The target is glutathione S-transferase from Robiginitomaculum sp.

Target sequence: MDKIYRLCRLDEWQAAEAQGHLLPNADDQRDGFLHLSTAEQVAITARKYYAQVPDLFLLGISMTAVEPILRWEASTSGEVYPHAYGEVPVSAVLFAKPVPRYQGQYQFTKEIFTKEIFE

Starting nanobody, numbered sequentially along the chain: QVQLQESGGGLVQAGGSLRLSCAASGSISNIILMGWYRQAPGKQRELLASIYKSGTTNYADSVKDRFTISRDNAKNTVYLQINSLKPEDTAVYYCNSVNLYPGLPAVQYWGQGTQVTVSS

Backbone model:
Amino acid sequence: MDKIYRLCRLDEWQAAEAQGHLLPNADDQRDGFLHLSTAEQVAITARKYYAQVPDLFLLGISMTAVEPILRWEASTSGEVYPHAYGEVPVSAVLFAKPVPRYQGQYQFTKEIFTKEIFE
Amino acid sequence: QVQLQESGGGLVQAGGSLRLSCAASGSISNIILMGWYRQAPGKQRELLASIYKSGTTNYADSVKDRFTISRDNAKNTVYLQINSLKPEDTAVYYCNSVNLYPGLPAVQYWGQGTQVTVSS
């Protein structure tokens, strides 16, 4: 039910699967935590930081599984974001899906945020 | 739409203890976690401890041996037990909630704060 989300490239997801846990990107390494998003934050994050990524994936993560390392911290704009201070195991990832593009724009419909997309 | 009311602060000698309380009212069904922060004069507000709806707790390393967060769901109240107090623990202690509402960004609510003063 309760999920937290992460955007990444396909190759980043494949590397995480091989290692058994999510890997930090350059921003995560600089900041010391994994950047995550609520469902409502995903589209903004994709547009702002991932506009040039052709193979974008959305990871749906069990919030309960990561709560022990999850902090909710305000950005400089005042909006509250979830940050994971520690490893997020692949077993906490409930689904990993490509984010479709239509006419150059990422599509974040309600169905992308659930595992049951092809039903 | 959440109201948070802190209590339990005051003046205490070094080595002493206090129990802070935070009662939540209003839209409490949307709270996913509650926590305690503190802010000393001239310093940034720092997270001390949080407790999720699930009961999972999280502590800052600086306080994990001396502070304990707990919850009474029947009273919608979160507590912070603060032991072995030192003068450097002097600060205003704030209760916080993080709420998730469908279709909206995550929202924080803050209490008014309660002063803790530790004398040497």
């Amino acid at each position: 039910m309760d999920k937290i989300y992460r955007l990444c490239r396909l190759d980043e997801w494949q590397a995480a699967e091989a290692q058994g846990h999510l890997l930090p990107n350059a921003d995560d390494q600089r900041d010391g935590f994994l950047h995550l998003s609520t469902a409502e934050q995903v589209a903004i994050t994709a547009r702002k930081y991932y506009a040039q990524v052709p193979d974008l994936f959305l990871l749906g993560i069990s919030m309960t599984a990561v709560e022990p390392i999850l902090r909710w911290e305000a950005s400089t704009s005042g909006e509250v974001y979830p940050h994971a201070y520690g490893e997020v195991p692949v077993s906490a990832v409930l689904f990993a899906k490509p984010v479709p593009r239509y006419q150059g724009q990422y599509q974040f419909t309600k169905e992308i945020f659930t595992k049951e997309i092809f039903e | 739409q959440v109201q948070l009311q802190e209590s339990g602060g005051g003046l205490v000698q070094a080595g002493g203890s206090l129990r802070l309380s935070c009662a939540a009212s209003g839209s409490i069904s949307n709270i996913i976690l509650m926590g305690w922060y503190r802010q000393a004069p001239g310093k940034q507000r720092e997270l001390l401890a949080s407790i999720y709806k699930s009961g999972t707790t999280n502590y800052a390393d600086s306080v994990k041996d001396r502070f304990t967060i707990s919850r009474d769901n029947a009273k919608n109240t979160v507590y912070l037990q603060i032991n072995s107090l030192k003068p450097e623990d002097t600060a205003v202690y704030y209760c916080n909630s993080v709420n998730l509402y469908p279709g909206l960004p995550a929202v924080q609510y803050w209490g008014q704060g309660t002063q803790v003063t530790v004398s040497s």

Every structure and binding outcome here is a model's prediction, not a measurement.

## Step 1: P105Y

We begin in the binder's CDR3 loop with P105Y, which is far inferior to the starting design by the score. The proline rests against the target's E79. With tyrosine there, the model cannot place the binder with confidence, perhaps because the large ring needs too much room. The starting design remains the parent, the best design so far, on which each replacement is made.

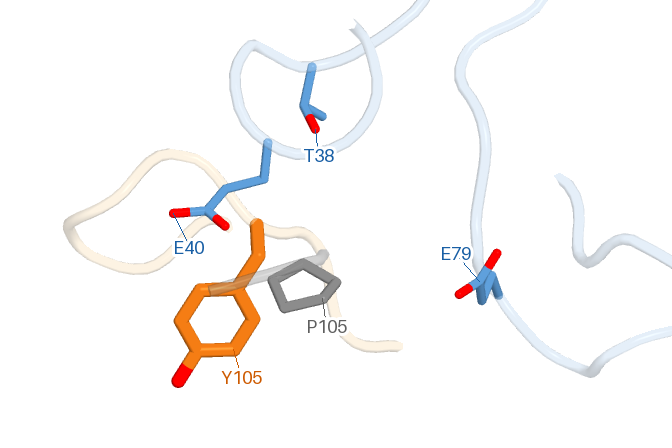
P105Y near target T38, E40 and E79, with the old side chain in gray, the new one in orange and target residues in blue. The close-ups each come from a single predicted structure, whose polar contacts are dashed; only those that persist from model to model count as bonds in the text.

## Step 2: L33Y

Over in CDR1, L33Y makes the nanobody much less likely to bind, by the model. The leucine lies against the target's W72, and the variant has no reliable binding arrangement. You might expect an aromatic ring to suit a tryptophan neighbor, but tyrosine is longer and carries a polar tip, so it may fit poorly. We keep leucine.

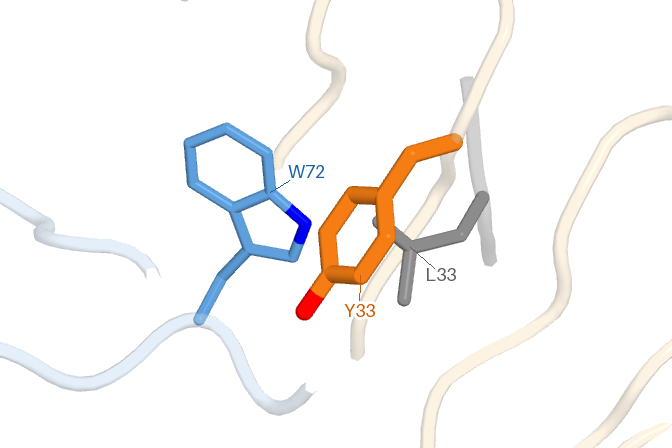
L33Y beside the target's W72.

## Step 3: T56D

T56D, in CDR2, is far inferior by the score and is dropped. The threonine hydrogen-bonds to target E67 and nestles against both E67 and P68. With aspartate, the predicted complex becomes uncertain. One plausible reason is that we have exchanged a hydrogen-bond donor for a negative charge, right beside a glutamate.

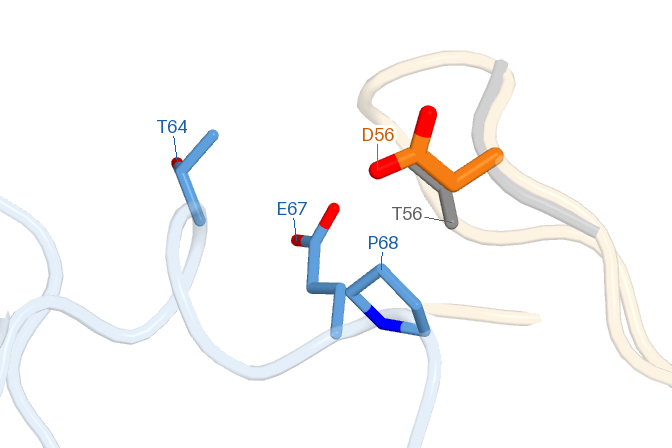
T56D laid onto the parent's pose, with target T64, E67 and P68.

## Step 4: Y52W

By the model, the CDR2 replacement Y52W is much less likely to bind. Consider what this tyrosine does: it presses against target E67, L70 and W72, and hydrogen-bonds to W72 and the backbone of L70. Tryptophan gives no trustworthy placement. It is still aromatic, but its larger ring and missing hydroxyl probably cannot reproduce that geometry. The parent stands.

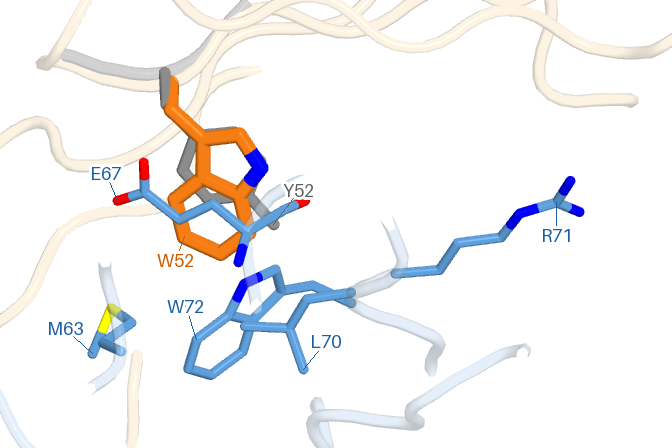
Y52W overlaid on the parent's pose, among target M63, E67, L70, R71 and W72.

## Step 5: L33K

Back in CDR1, L33K proves far inferior by the score. Where leucine offers a nonpolar surface to target W72, lysine brings a flexible, charged chain, and the model no longer settles on a complex. Together with the tyrosine result, this suggests a preference for a compact hydrophobic side chain, and L33 stays.

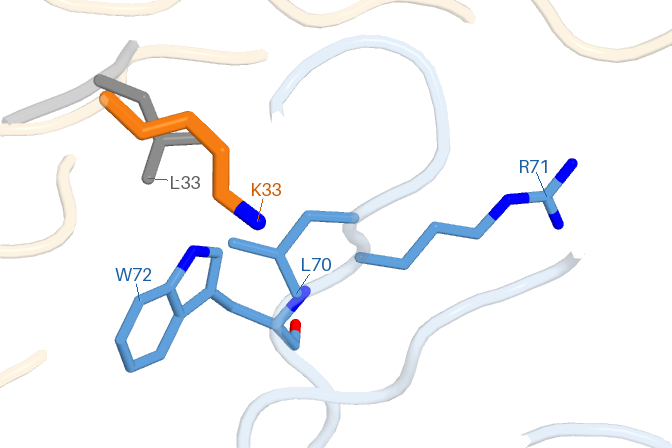
L33K in the parent's pose, near target L70, R71 and W72.

## Step 6: Y52L

With Y52L, the design is much less likely to bind, by the model, and we set it aside. Leucine keeps some hydrophobic character, but its side chain cannot make tyrosine's hydrogen bonds to target L70 and W72. The binder's position becomes doubtful, so a greasy surface alone appears insufficient here.

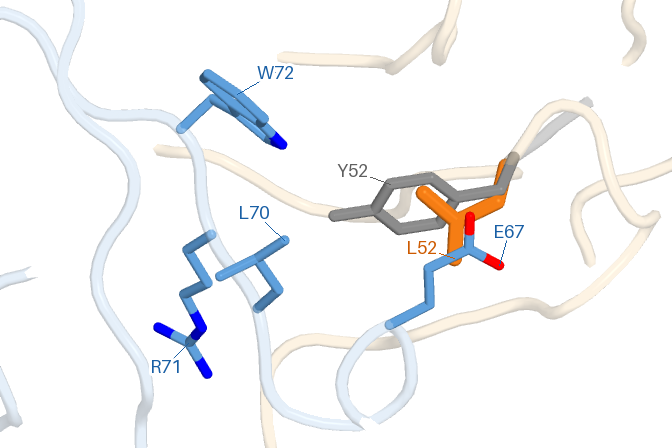
Y52L superimposed on the parent's pose, with target E67, L70, R71 and W72.

## Step 7: Y52K

At the same position, Y52K is far inferior to the parent by the score. In principle, lysine could pair with target E67, yet no dependable complex emerges. Presumably a positive charge cannot substitute for a flat ring holding its hydroxyl toward target L70 and W72. Tyrosine is retained.

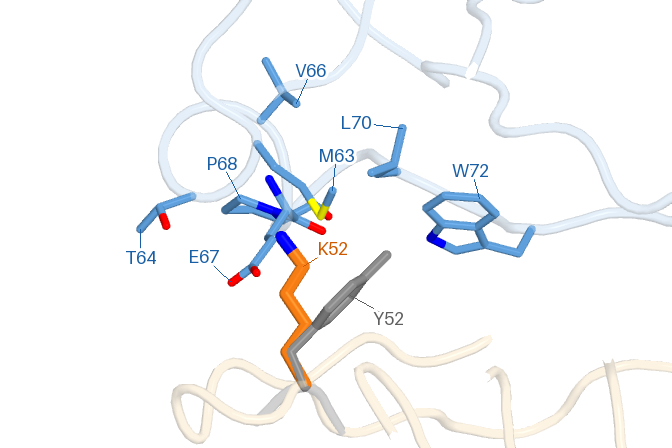
Y52K laid onto the parent's pose, with target residues including E67, L70 and W72.

## Step 8: S54N

S54N, also in CDR2, leaves the nanobody much less likely to bind, by the model. The serine hydrogen-bonds to target E67, whereas the asparagine variant cannot be positioned reliably. An amide can donate hydrogen bonds too, so the difficulty may lie in its extra reach and bulk. We stay with serine.

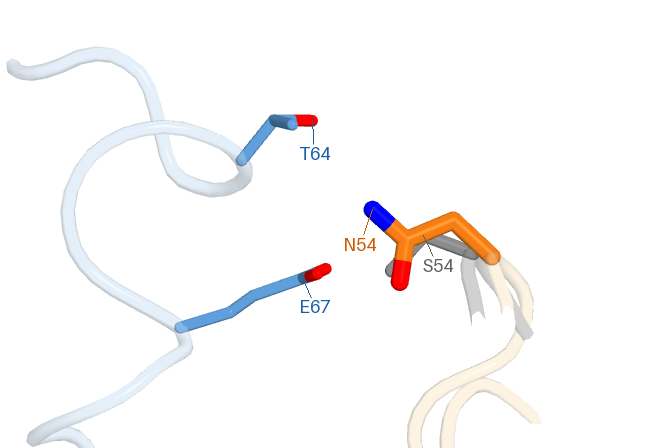
S54N overlaid on the parent's pose, beside target T64 and E67.

## Step 9: I28T

The CDR1 replacement I28T comes out about level with the parent by the score. Neither isoleucine nor threonine makes lasting contact with the target, which may explain the tolerance. Elsewhere, binder Y52 loses its close packing against target W72, at no evident cost. With nothing gained, the replacement is not carried forward.

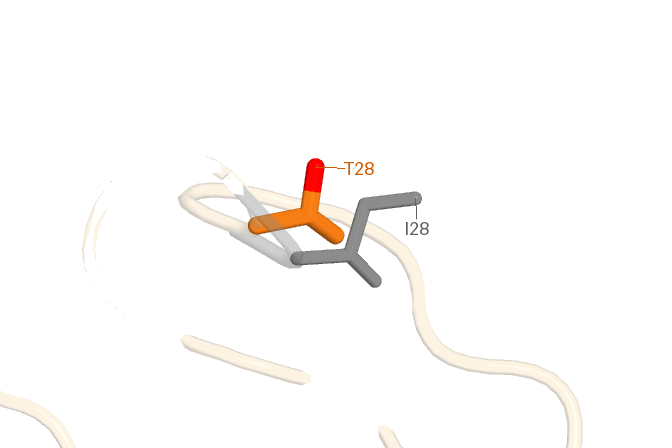
I28T, with no target residue near enough to be drawn.

## Step 10: I32S

Further along CDR1, I32S is far inferior by the score. Like its neighbor L33, this isoleucine leans on the target's W72. Serine is small and polar, and with it the model loses confidence in the complex, probably because the tryptophan loses some hydrophobic cover. Our parent is still the starting design.

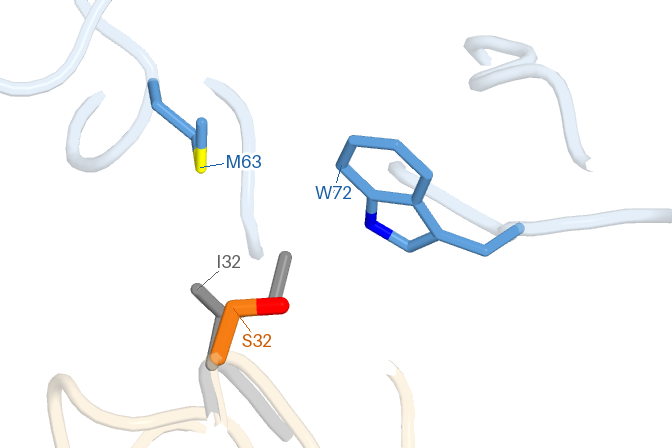
I32S in the parent's pose, near target M63 and W72.

## Step 11: K53R

In CDR2, K53R is superior by the score. The lysine has no consistent partner on the target, while arginine forms a salt bridge with target D2. Both side chains are positive, so the gain likely comes from arginine's longer reach and its broad guanidinium group, which pairs well with a carboxylate. The K53R design becomes the parent.

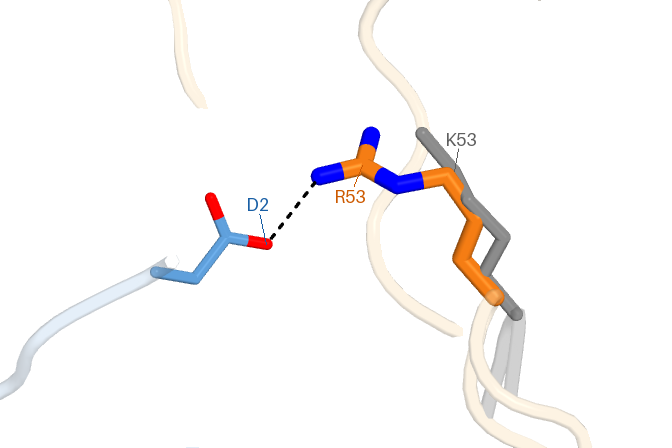
K53R and the target's D2.

## Step 12: P105G

Returning to CDR3, P105G makes the design much more likely to bind, by the model. Proline's contact with target E79 gives way to a faint brush of glycine against target T38 and E40. Notice, though, that binder L100 now settles against T38. Removing the ring may give the loop room and freedom to sit more snugly, a reading that also fits the poor result with tyrosine. The parent is now K53R/P105G.

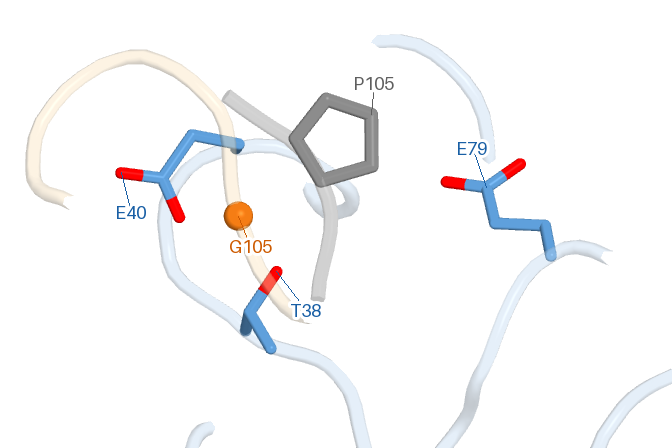
P105G with target T38, E40 and E79.

## Step 13: L104N

Next door, L104N is far inferior to this parent by the score. Leucine and asparagine each only graze target E40, but the contact between binder L100 and target T38 disappears. So L104 may matter indirectly, by supporting the shape of the loop, and we keep it.

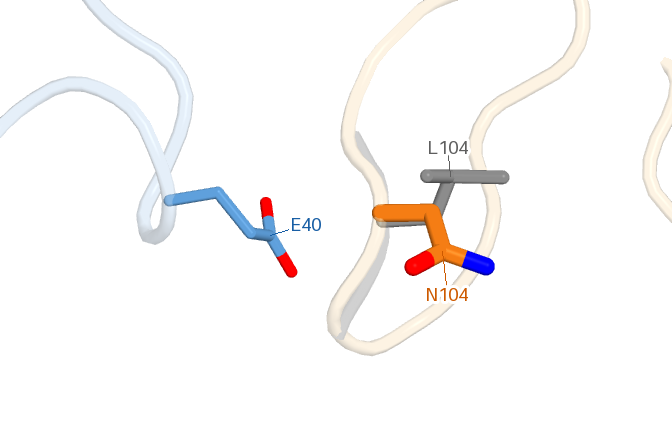
L104N near the target's E40.

## Step 14: Q108E

By the model, Q108E is about as likely to bind as the parent. This CDR3 residue sits against target V80 whether it is glutamine or glutamate. The two have nearly the same shape, which suggests that the contact is fairly indifferent to the added charge. The parent keeps its glutamine.

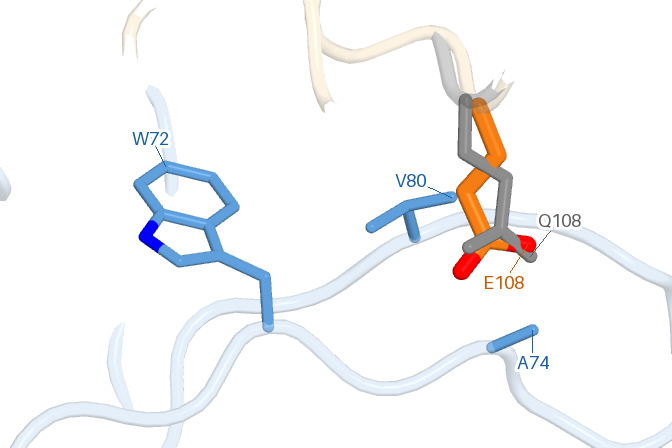
Q108E alongside target W72, A74 and V80.

## Step 15: Y52A

Y52A is far inferior by the score and goes no further. This time the model does place the binder, so we can tell what is missing. Alanine still touches target E67, but both the packing and the hydrogen bonds with target L70 and W72 are gone. That supports the idea that those interactions account for much of tyrosine's value.

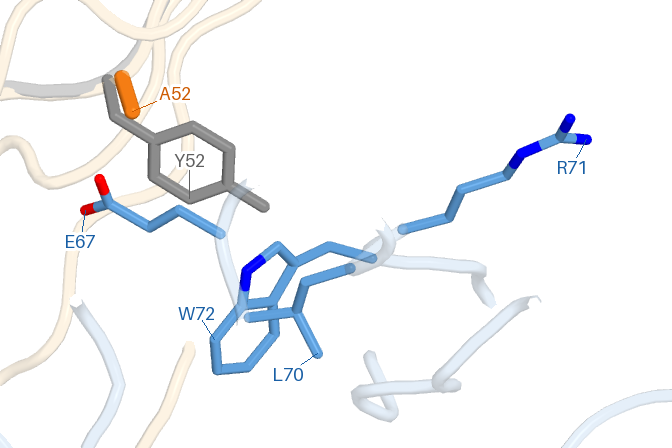
Y52A with target E67, L70, R71 and W72.

## Step 16: Y52R

Y52R gives a design that is much less likely to bind, by the model. Arginine has a flat end and can donate hydrogen bonds, yet no convincing arrangement replaces tyrosine's fit against target E67, L70 and W72. As with lysine, a long, charged chain seems a poor match for this spot. The parent is unchanged.

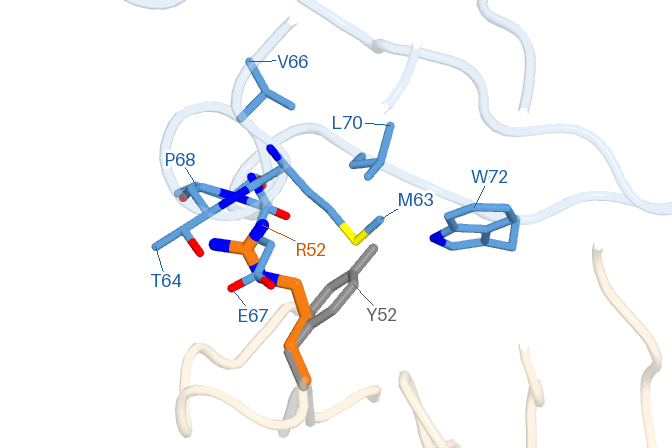
Y52R superimposed on the parent's pose, with target residues including E67, L70 and W72.

## Step 17: P102G

By the score, the CDR3 replacement P102G is far inferior, so the proline stays. Both residues make only glancing contact with target E40, and the contacts do not explain the drop. Proline restricts the backbone and may hold the loop in a useful shape here, even though glycine is favored at binder position 105.

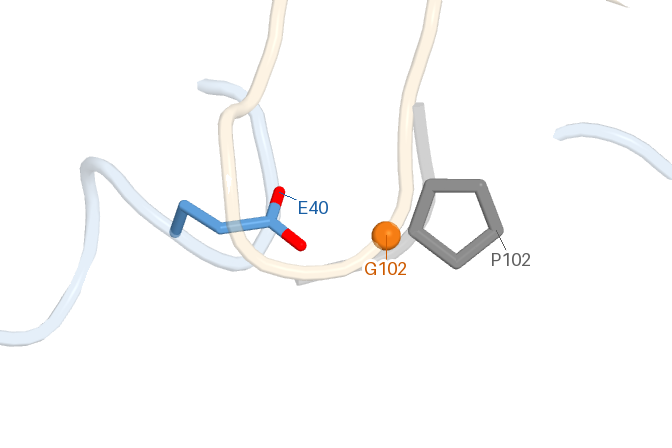
P102G near the target's E40.

## Step 18: T56V

With T56V in CDR2, the nanobody is much less likely to bind, by the model. Valine is close to threonine in shape but has a methyl in place of the hydroxyl that bonds to target E67, and the binder's placement becomes unreliable. Read alongside the aspartate result, this points to a need for a hydrogen-bond donor. We retain threonine.

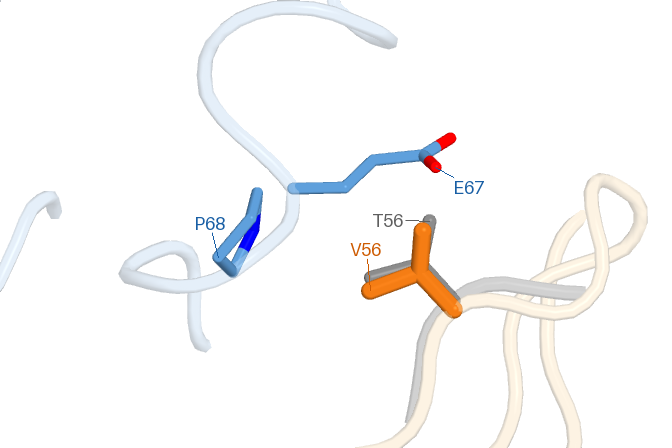
T56V laid onto the parent's pose, beside target E67 and P68.

## Step 19: G105R

G105R is far inferior by the score, and the parent keeps its glycine. That glycine just skims target T38 and E40. Arginine might seem a natural partner for the glutamate, but the model finds no credible complex. As with tyrosine, a large side chain appears hard to accommodate at this point in the loop.

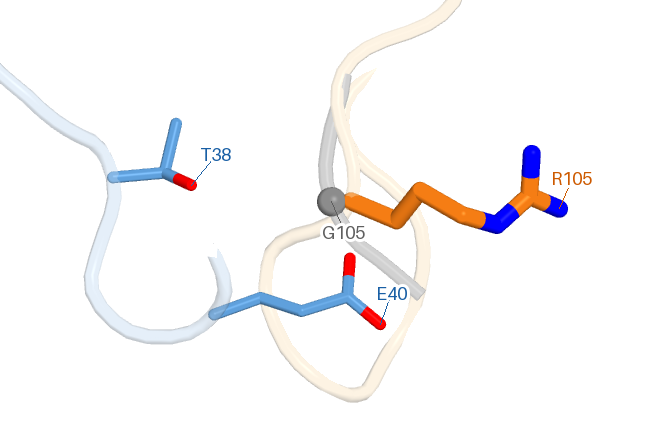
G105R with target T38 and E40.

## What the predictions favor

The best design overall is K53R/P105G. It is far superior to the start by the score, and its predicted interface carries moderate confidence.

Final sequence: QVQLQESGGGLVQAGGSLRLSCAASGSISNIILMGWYRQAPGKQRELLASIYRSGTTNYADSVKDRFTISRDNAKNTVYLQINSLKPEDTAVYYCNSVNLYPGLGAVQYWGQGTQVTVSS

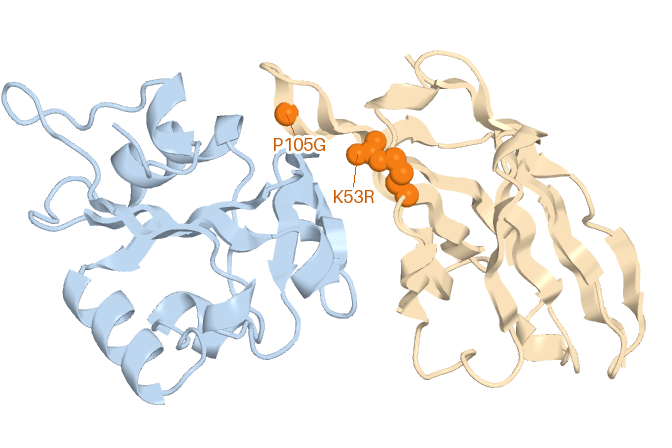
The whole final complex, with the target in pale blue, the binder in pale orange and the replacements K53R/P105G as orange spheres.

So what does this target want from a binder? The predictions favor hydrophobic cover for its strand residue W72, supplied by binder I32, L33, V98 and A106. Beside them, binder position 52 calls for tyrosine, whose ring and hydroxyl engage target E67, L70 and W72. The larger, smaller and positively charged alternatives tried all fare much worse. The target's helix residue E67 appears best served by small hydroxyl donors, the binder's S54 and T56. Arginine is preferred to lysine at binder position 53, although its salt bridge to target D2 is not among the final design's steady contacts.

In CDR3, the predictions favor proline at 102, leucine at 104 and glycine at 105, probably for a loop shape that brings binder L100 to target T38 while the backbone of binder G103 bonds to target E40. Binder position 108 accepts glutamine or glutamate against target V80. Binder L47 also meets target R71, but like V98, L100, G103 and A106, it is untested.

What the model would have us avoid on the binder is a polar or oversized replacement at 32 or 33, any departure from tyrosine at 52, loss of the hydroxyls at 54 and 56, and bulk at 105. It also advises care at 102 and 104, where residues that hardly meet the target still matter greatly to predicted binding.